Researcher: The surface this nanobody covers on ribonuclease VapC3 is mostly helical, with a hydrophobic patch beside a row of aspartates.

The target sequence is: MPDKAVLDSSILAAMFFKEASSPKALKCAAECDPLTLDLAIVEVGSVAWKQIVFSGESKERALDAFRDCQDFITTACTLIKASDLTEEAFDIAVENKISYYDSLFLAAAQAEEMPLLTLDRRLYEKVKAKKDVRLV

The starting nanobody is: EVQLVESGGGLVQPGGSLRLSCAASGFPIDSGLTSWVRQAPGKGLEWIGRIYILGLIYYNPSLQSLVTISRDNSKNTLYLQMNSLRAEDTATYYCARVYGRYLEGAYWGQGTTVTVSS

Predicted complex (target, then binder):
């Protein structure tokens, strides 16, 4: 496990919304000094909404998990401003044919000279040859 | 009827160890984060650490080597283990359910006092 790493929203969501990958996400967060984008808060909010709408989770439970995740992001993580990375992320997204949001996390990892940790195998497989991305 | 009740405080010699408990009633201890916070006499609040809904623990970096937080969901109880205690660890220790800017939306216990003295 690296000393410092950028965590994407897939890891952050698994740390607070129970899923099969939660044990791996929790171990990752416990073993590195985390960085992430301020954008991650918004993406986790979307995850919380999906838990209610598509998975039948209670609003109270989903909101509790979302509040915990927001607290972790704002207190335990070094935050990187997504707005500083918009053009670098554009180039990464076009070159690798990946989502703009994924490319923002890659741009953050690249700018900080750190690996990106992800639970997203499709992202990992698409960029592992050129980018320091690690599948947790 | 929501309560957090701390216990286990007392007088302890320098170099000693102590385990504090925080019993929750009226809500599940694992329904959201719970924090340990302390206040030394005449000082402000100092955040010690917190445990999140799925069990991740985040410590104040300045205290991380001195303390261990654990949670027993079956007893609805949070614990703080403190080792190698020093005089400056003399404080009232609280458990609290706080969010965001540390203290928003909080339920606070009444505290348990730890005195480290010869």
């Amino acid at each position: 496990m690296p000393d410092k790493a950028v965590l994407d929203s897939s890891i952050l969501a698994a740390m607070f919304f129970k899923e099969a990958s939660s044990p791996k996400a929790l171990k990752c967060a416990a073993e590195c000094d985390p960085l992430t984008l301020d954008l991650a808060i918004v993406e986790v909010g979307s995850v919380a909404w999906k838990q209610i709408v598509f998975s039948g989770e209670s609003k109270e439970r989903a909101l509790d998990a979302f509040r915990d995740c927001q607290d972790f992001i704002t207190t335990a993580c070094t935050l990187i401003k997504a707005s500083d990375l918009t053009e670098e992320a554009f180039d990464i997204a076009v070159e690798n044919k990946i989502s703009y949001y994924d490319s923002l996390f890659l741009a953050a990892a690249q700018a900080e000279e750190m690996p990106l940790l992800t639970l997203d195998r499709r992202l990992y497989e698409k960029v592992k040859a050129k980018k320091d991305v690690r599948l947790v | 009827e929501v309560q957090l009740v701390e216990s286990g405080g007392g007088l302890v010699q320098p170099g000693g160890s102590l385990r504090l408990s925080c019993a929750a009633s009226g809500f599940p201890i694992d329904s959201g984060l719970t924090s340990w916070v302390r206040q030394a006499p005449g000082k402000g609040l100092e955040w010690i650490g917190r445990i999140y809904i799925l069990g991740l623990i985040y410590y104040n970096p300045s205290l991380q080597s001195l303390v261990t937080i654990s949670r027993d969901n079956s007893k609805n109880t949070l614990y703080l283990q403190m080792n190698s205690l020093r005089a400056e660890d003399t404080a009232t220790y609280y458990c609290a359910r706080v969010y965001g800017r540390y203290l928003e939306g909080a339920y606070w216990g009444q505290g348990t006092t730890v005195t480290v003295s010869s």

How do they meet?

Modeller: Every structure and outcome here is computed, with no experiment behind it. Numbering runs sequentially along each chain, not by an antibody scheme. In the binder's CDR2, Y52, I53, L54 and L56 cover the patch around target F16 and F72, while Y58 reaches target T75 and A76. Binder R50 forms a salt bridge with target D71, and CDR1's L33 lies against target D68 and D71.

Researcher: What happens with L to W at position 56 and Y to I at position 58?

Modeller: They are predicted to diminish binding sharply. Binder L56 originally meets target A29, A30 and F72, and Y58 hydrogen-bonds to the target's T75 backbone. The variant cannot be placed reliably, so crowding by tryptophan is only a guess. The starting design remains the incumbent, the best so far and the base for each variant.

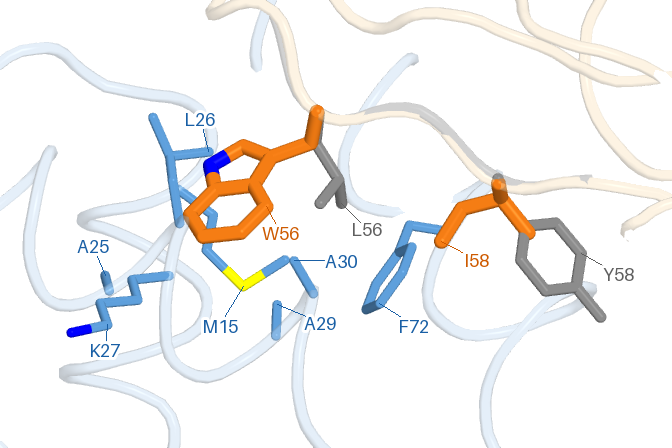
L to W at position 56 and Y to I at position 58 are overlaid on the earlier pose, with old side chains gray, new ones orange, and target residues including A29, A30 and F72 blue. Here and below, any dashes link polar atoms that lie close in one sampled model; the text goes by what most predictions agree on, which may be fewer bonds.

Researcher: And D to Y at position 30 with Y to N at position 58?

Modeller: That pair is expected to hurt. Binder position 30 has no stable contact either way. N58 hydrogen-bonds to target T75 but loses the ring's packing against T75 and A76, suggesting that nonpolar contact matters here.

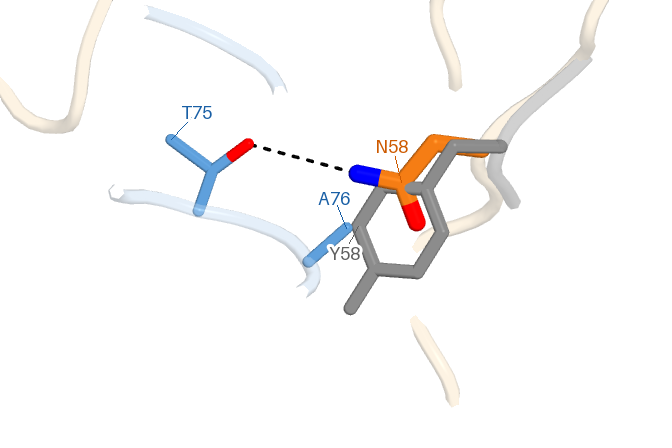
Y to N at position 58 appears beside target T75 and A76.

Researcher: What about S to G at position 31 and L to F at position 33?

Modeller: Binding is predicted to diminish. Binder position 31 still only grazes target D64, and F33 adds nothing to leucine's contacts. Packing against target L26, A30 and R67 disappears elsewhere, perhaps because the binder shifts.

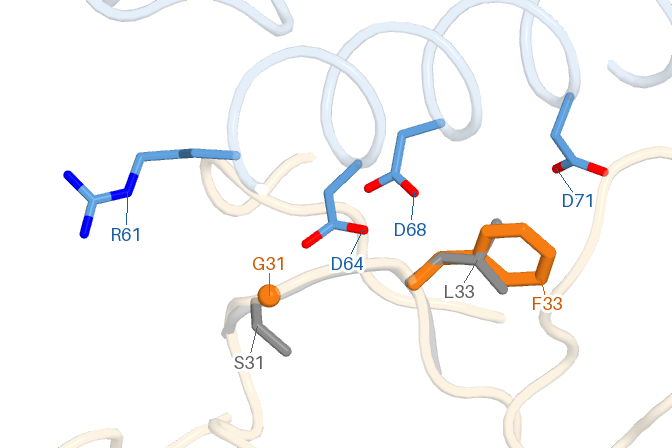
S to G at position 31 and L to F at position 33 are shown with target D64, D68 and D71.

Researcher: How about L to S at position 33 and T to M at position 34?

Modeller: These are also expected to hurt. Binder S33 trades packing for another hydrogen bond to target D68, while position 34 stays off the interface. Binder Y52 loses its hold on target D71, and Y58 its hydrogen bond, which may outweigh the gain.

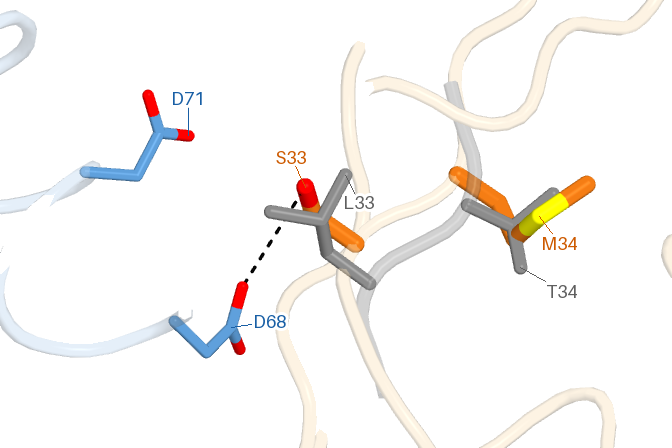
L to S at position 33 and T to M at position 34 appear with target D68 and D71.

Researcher: And L to R at position 33 with V to P at position 98?

Modeller: This variant is predicted to boost binding and becomes the incumbent. Binder R33 keeps leucine's packing and backbone hydrogen bond while adding salt bridges to target D68 and D71. Binder R50 replaces Y58 in bonding to target T75, and G100 bonds to target R67 as Y99 lets go. Matching charges plausibly explain the gain, though P98, without steady contact itself, could help by shaping CDR3.

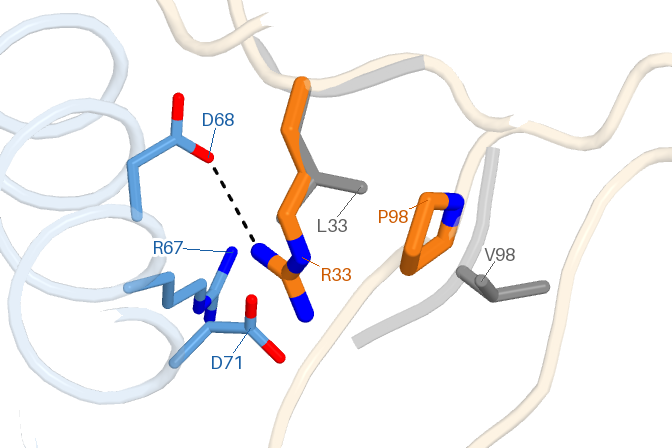
L to R at position 33 and V to P at position 98 are drawn with target R67, D68 and D71.

Researcher: What follows from D to S at position 30 and Y to E at position 99?

Modeller: They are expected to hurt badly. Binder position 30 remains out of steady contact, E99 merely brushes target R67, and G100 loses its bond to that arginine. An acid near this acidic helix may be unfavorable, but the contacts hardly explain so large a drop.

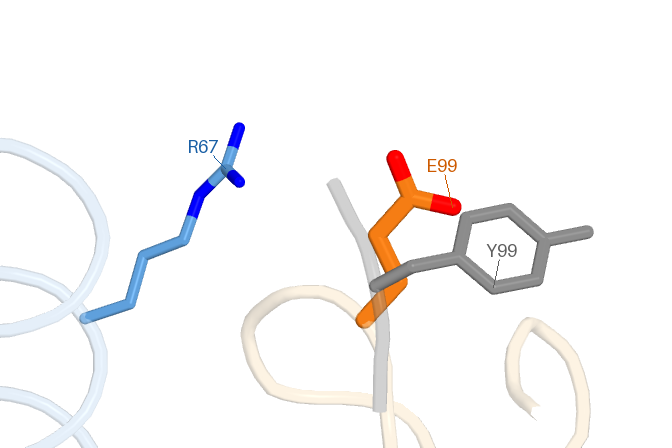
Y to E at position 99 is shown near target R67.

Researcher: What of S to Y at position 31 and Y to V at position 58?

Modeller: Together they are predicted to boost binding, and both carry forward. Where serine only grazes target D64, binder Y31 rests against target R61. Binder V58 keeps target A76 and adds F72. Either new contact could be responsible.

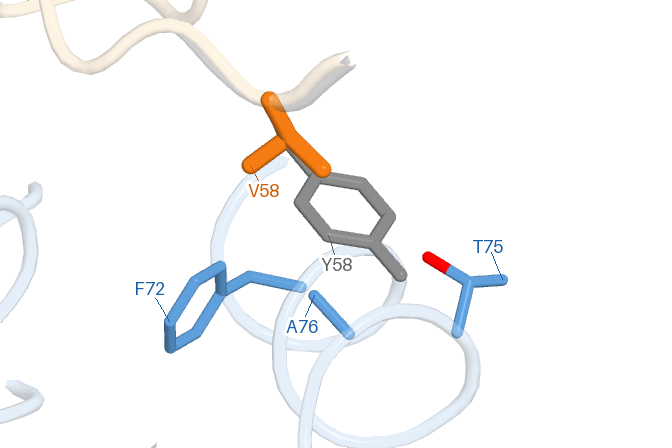
Y to V at position 58 appears beside target F72, T75 and A76.

Researcher: And Y to K at position 31, Y to H at position 52 and L to W at position 54?

Modeller: Predicted binding diminishes greatly, and no dependable pose emerges. In the incumbent, Y31 meets target R61, Y52 spans target F16, D68, D71 and F72, and L54 nestles against target M15 through K18 and L26. Charge repulsion or disrupted packing could be at fault.

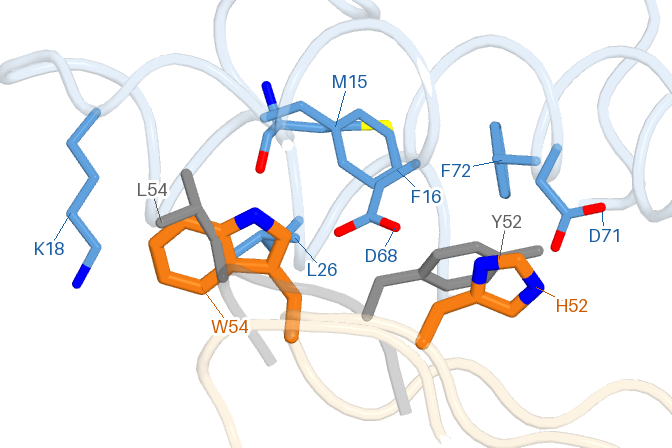
Y to H at position 52 and L to W at position 54 are drawn with target M15, F16, D71 and F72.

Researcher: How about R to L at both positions 33 and 50?

Modeller: That is expected to hurt severely. Binder L33 retains packing, but L50 scarcely reaches target D71, and the salt bridges from both positions vanish. Packing alone apparently cannot replace positive charge facing these aspartates.

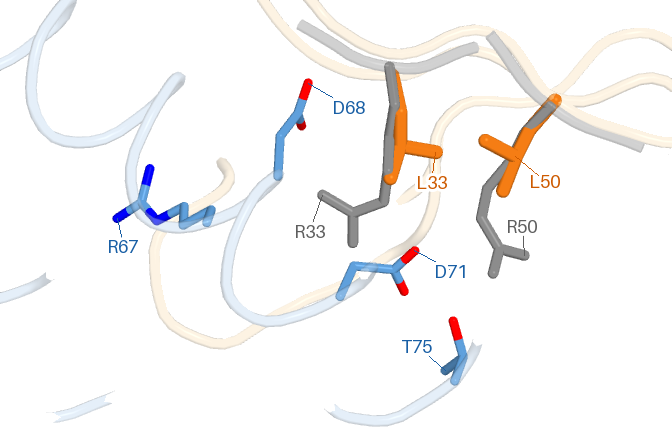
R to L at positions 33 and 50 is shown with target D68, D71 and T75.

Researcher: What about Y to N at position 102, L to G at position 103 and A to V at position 106?

Modeller: These CDR3 edits are predicted to boost binding, and all join the incumbent. None of the new residues contacts the target steadily. Binder Y102's faint touch on target T74 goes, as does R33's bond to the target's R67 backbone, so the contacts leave the gain unexplained.

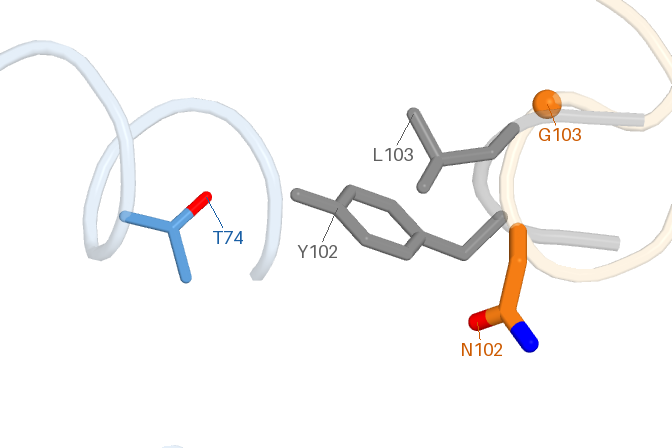
Y to N at position 102 and L to G at position 103 appear with target T74.

Researcher: And G to I at position 32, L to Y at position 54 and V to L at position 58?

Modeller: The set is expected to hurt greatly. Binder I32, like glycine, only skims target D68. Y54 loses target F17, L58 loses target F72, and neighboring I53 sheds much of its packing. Despite new hydrogen bonds from binder Y31, the larger side chains seem to spoil the fit.

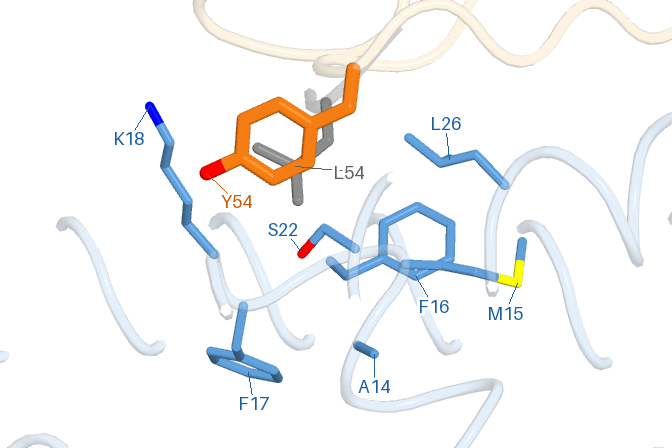
L to Y at position 54 is shown among target M15, F16, F17, K18 and L26.

Researcher: What comes of Y to W at position 52 and L to V at position 56?

Modeller: Binding is predicted to diminish steeply. Binder W52 still hydrogen-bonds to target D71 but no longer packs against it. V56 trades target A29 and A30 for M15 and F16, while binder V58 loses its packing. Staying hydrophobic is apparently insufficient when the shapes change.

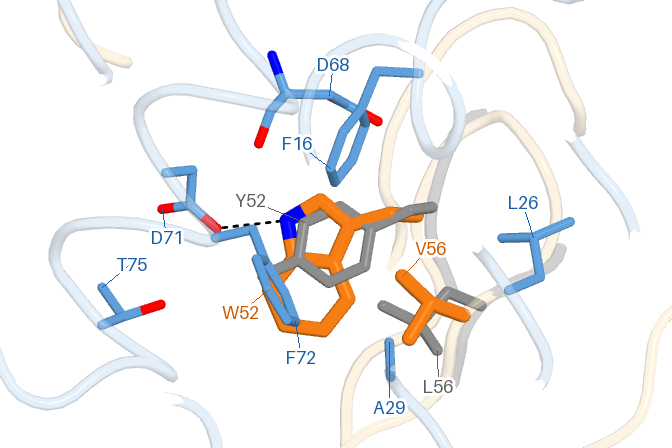
Y to W at position 52 and L to V at position 56 appear with target F16, A29, D71 and F72.

Researcher: And G to R at position 32 with R to Y at position 50?

Modeller: The exchange is expected to hurt. Binder R32 gains salt bridges to target D64 and D68 but sits near the target's positive R67. Y50 gives up the links to target D71 and T75, and binder I53 loses target D64 and D68. Where the charge sits seems to matter.

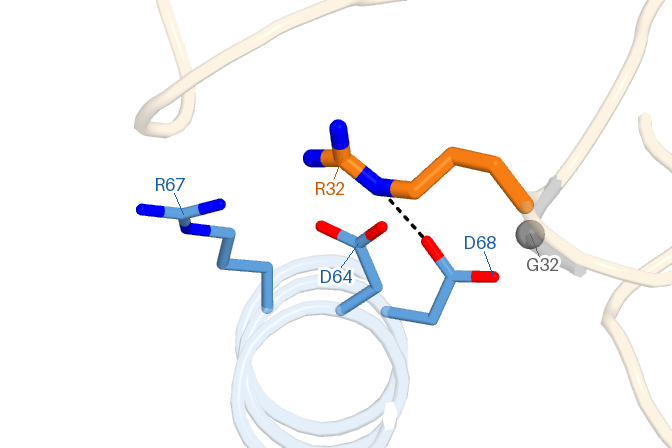
G to R at position 32 is drawn beside target D64, R67 and D68.

Researcher: What about Y to E at position 31, R to E at position 33 and Y to K at position 52?

Modeller: They are predicted to diminish binding drastically, leaving no trustworthy pose. Target D68 and D71 would probably repel a glutamate replacing their arginine partner, and the binder also loses the rings that meet target R61, F16 and F72.

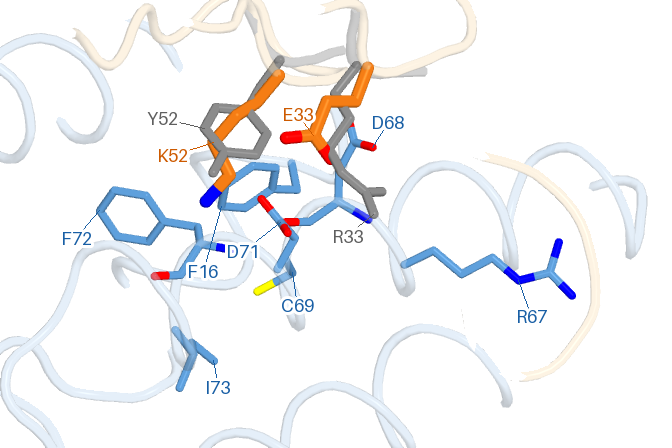
R to E at position 33 and Y to K at position 52 are overlaid on the earlier pose near target F16, D68, D71 and F72.

Researcher: How do Y to A at position 31 and G to H at position 32 fare?

Modeller: They are expected to hurt a great deal. Both new residues only graze target D64, and the packing on target R61 is gone. Binder R33 loses its backbone bond and I53 some packing, possibly because histidine distorts CDR1.

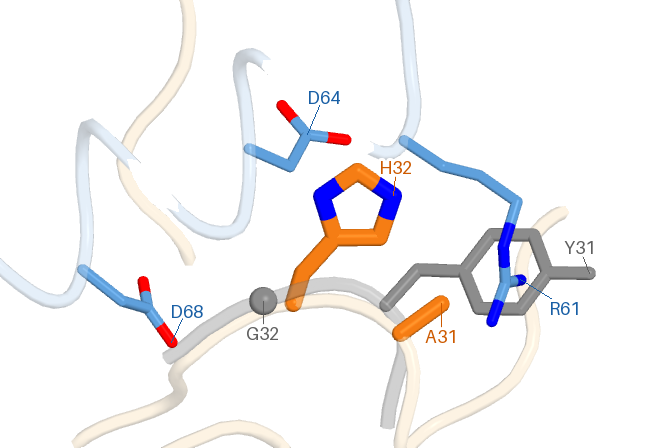
Y to A at position 31 and G to H at position 32 appear with target R61, D64 and D68.

Researcher: And G to Y at position 32, R to D at position 33 and R to K at position 50?

Modeller: Predicted binding diminishes sharply, with no reliable placement. Binder K50 keeps its charge, but D33 would face target D68 and D71 with an acid instead of salt bridges. Bulk replacing glycine may add to the cost.

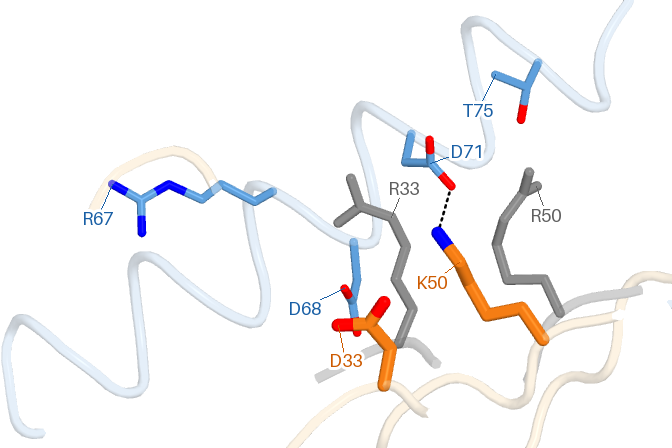
R to D at position 33 and R to K at position 50 are shown with target D68, D71 and T75.

Researcher: What of Y to D at position 31, Y to F at position 52 and I to T at position 53?

Modeller: These are expected to hurt heavily. The pose is uncertain, so I can only infer why. Binder D31 lacks the ring that meets target R61, F52 lacks tyrosine's hydroxyl for bonding to target D71, and T53 offers target F16 and A65 less nonpolar surface.

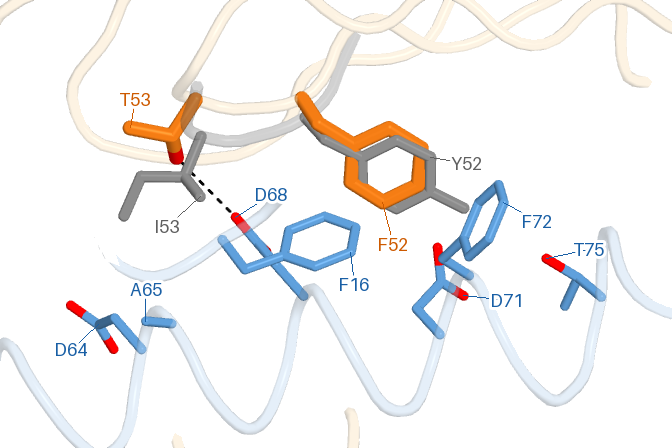
Y to F at position 52 and I to T at position 53 are drawn with target F16, A65, D71 and F72.

Researcher: And G to P at position 32 with I to L at position 53?

Modeller: This pair is predicted to diminish binding greatly. Binder P32 gains packing on target D64, but L53 loses target F16 and D64, and L54 loses target F17. A stiffer backbone or altered side-chain branching could explain it.

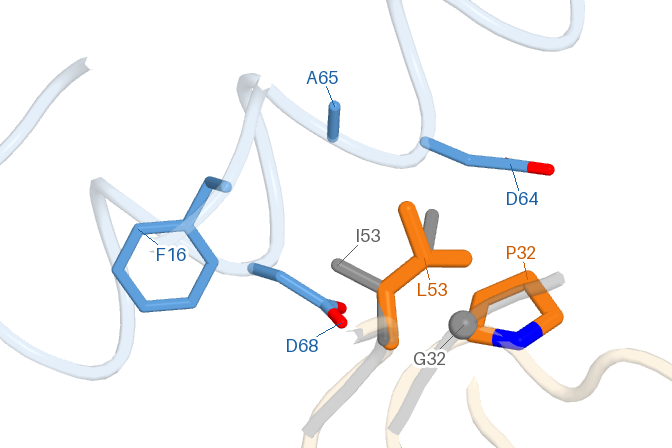
G to P at position 32 and I to L at position 53 appear with target F16, D64, A65 and D68.

Researcher: Which design comes out best overall?

Modeller: The incumbent carrying Y31, R33, V58, P98, N102, G103 and V106, which has a confidently modelled interface and is predicted to bind far better than the start.

Its sequence is: EVQLVESGGGLVQPGGSLRLSCAASGFPIDYGRTSWVRQAPGKGLEWIGRIYILGLIVYNPSLQSLVTISRDNSKNTLYLQMNSLRAEDTATYYCARPYGRNGEGVYWGQGTTVTVSS

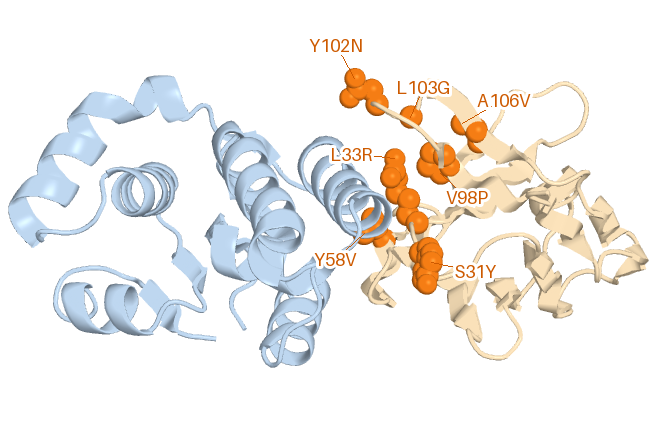
The whole final complex shows the target in pale blue and the binder in pale orange, with side chains that differ from the start as orange spheres.

Researcher: So what does this target want from a binder?

Modeller: The edits come in groups, so individual preferences are inferences. The predictions favor arginines at binder positions 33 and 50, facing the acidic pair of target D68 and D71. Around target F16 and F72 they favor a closely fitted CDR2: tyrosine at 52 for packing and hydrogen bonding, isoleucine at 53, leucines at 54 and 56, and compact valine at 58. In CDR1, they favor tyrosine at 31 against target R61 and glycine at 32, where every replacement belongs to a poorer variant. They disfavor acids facing the aspartates, removing the arginines, and enlarging or reshaping the hydrophobic side chains of CDR2.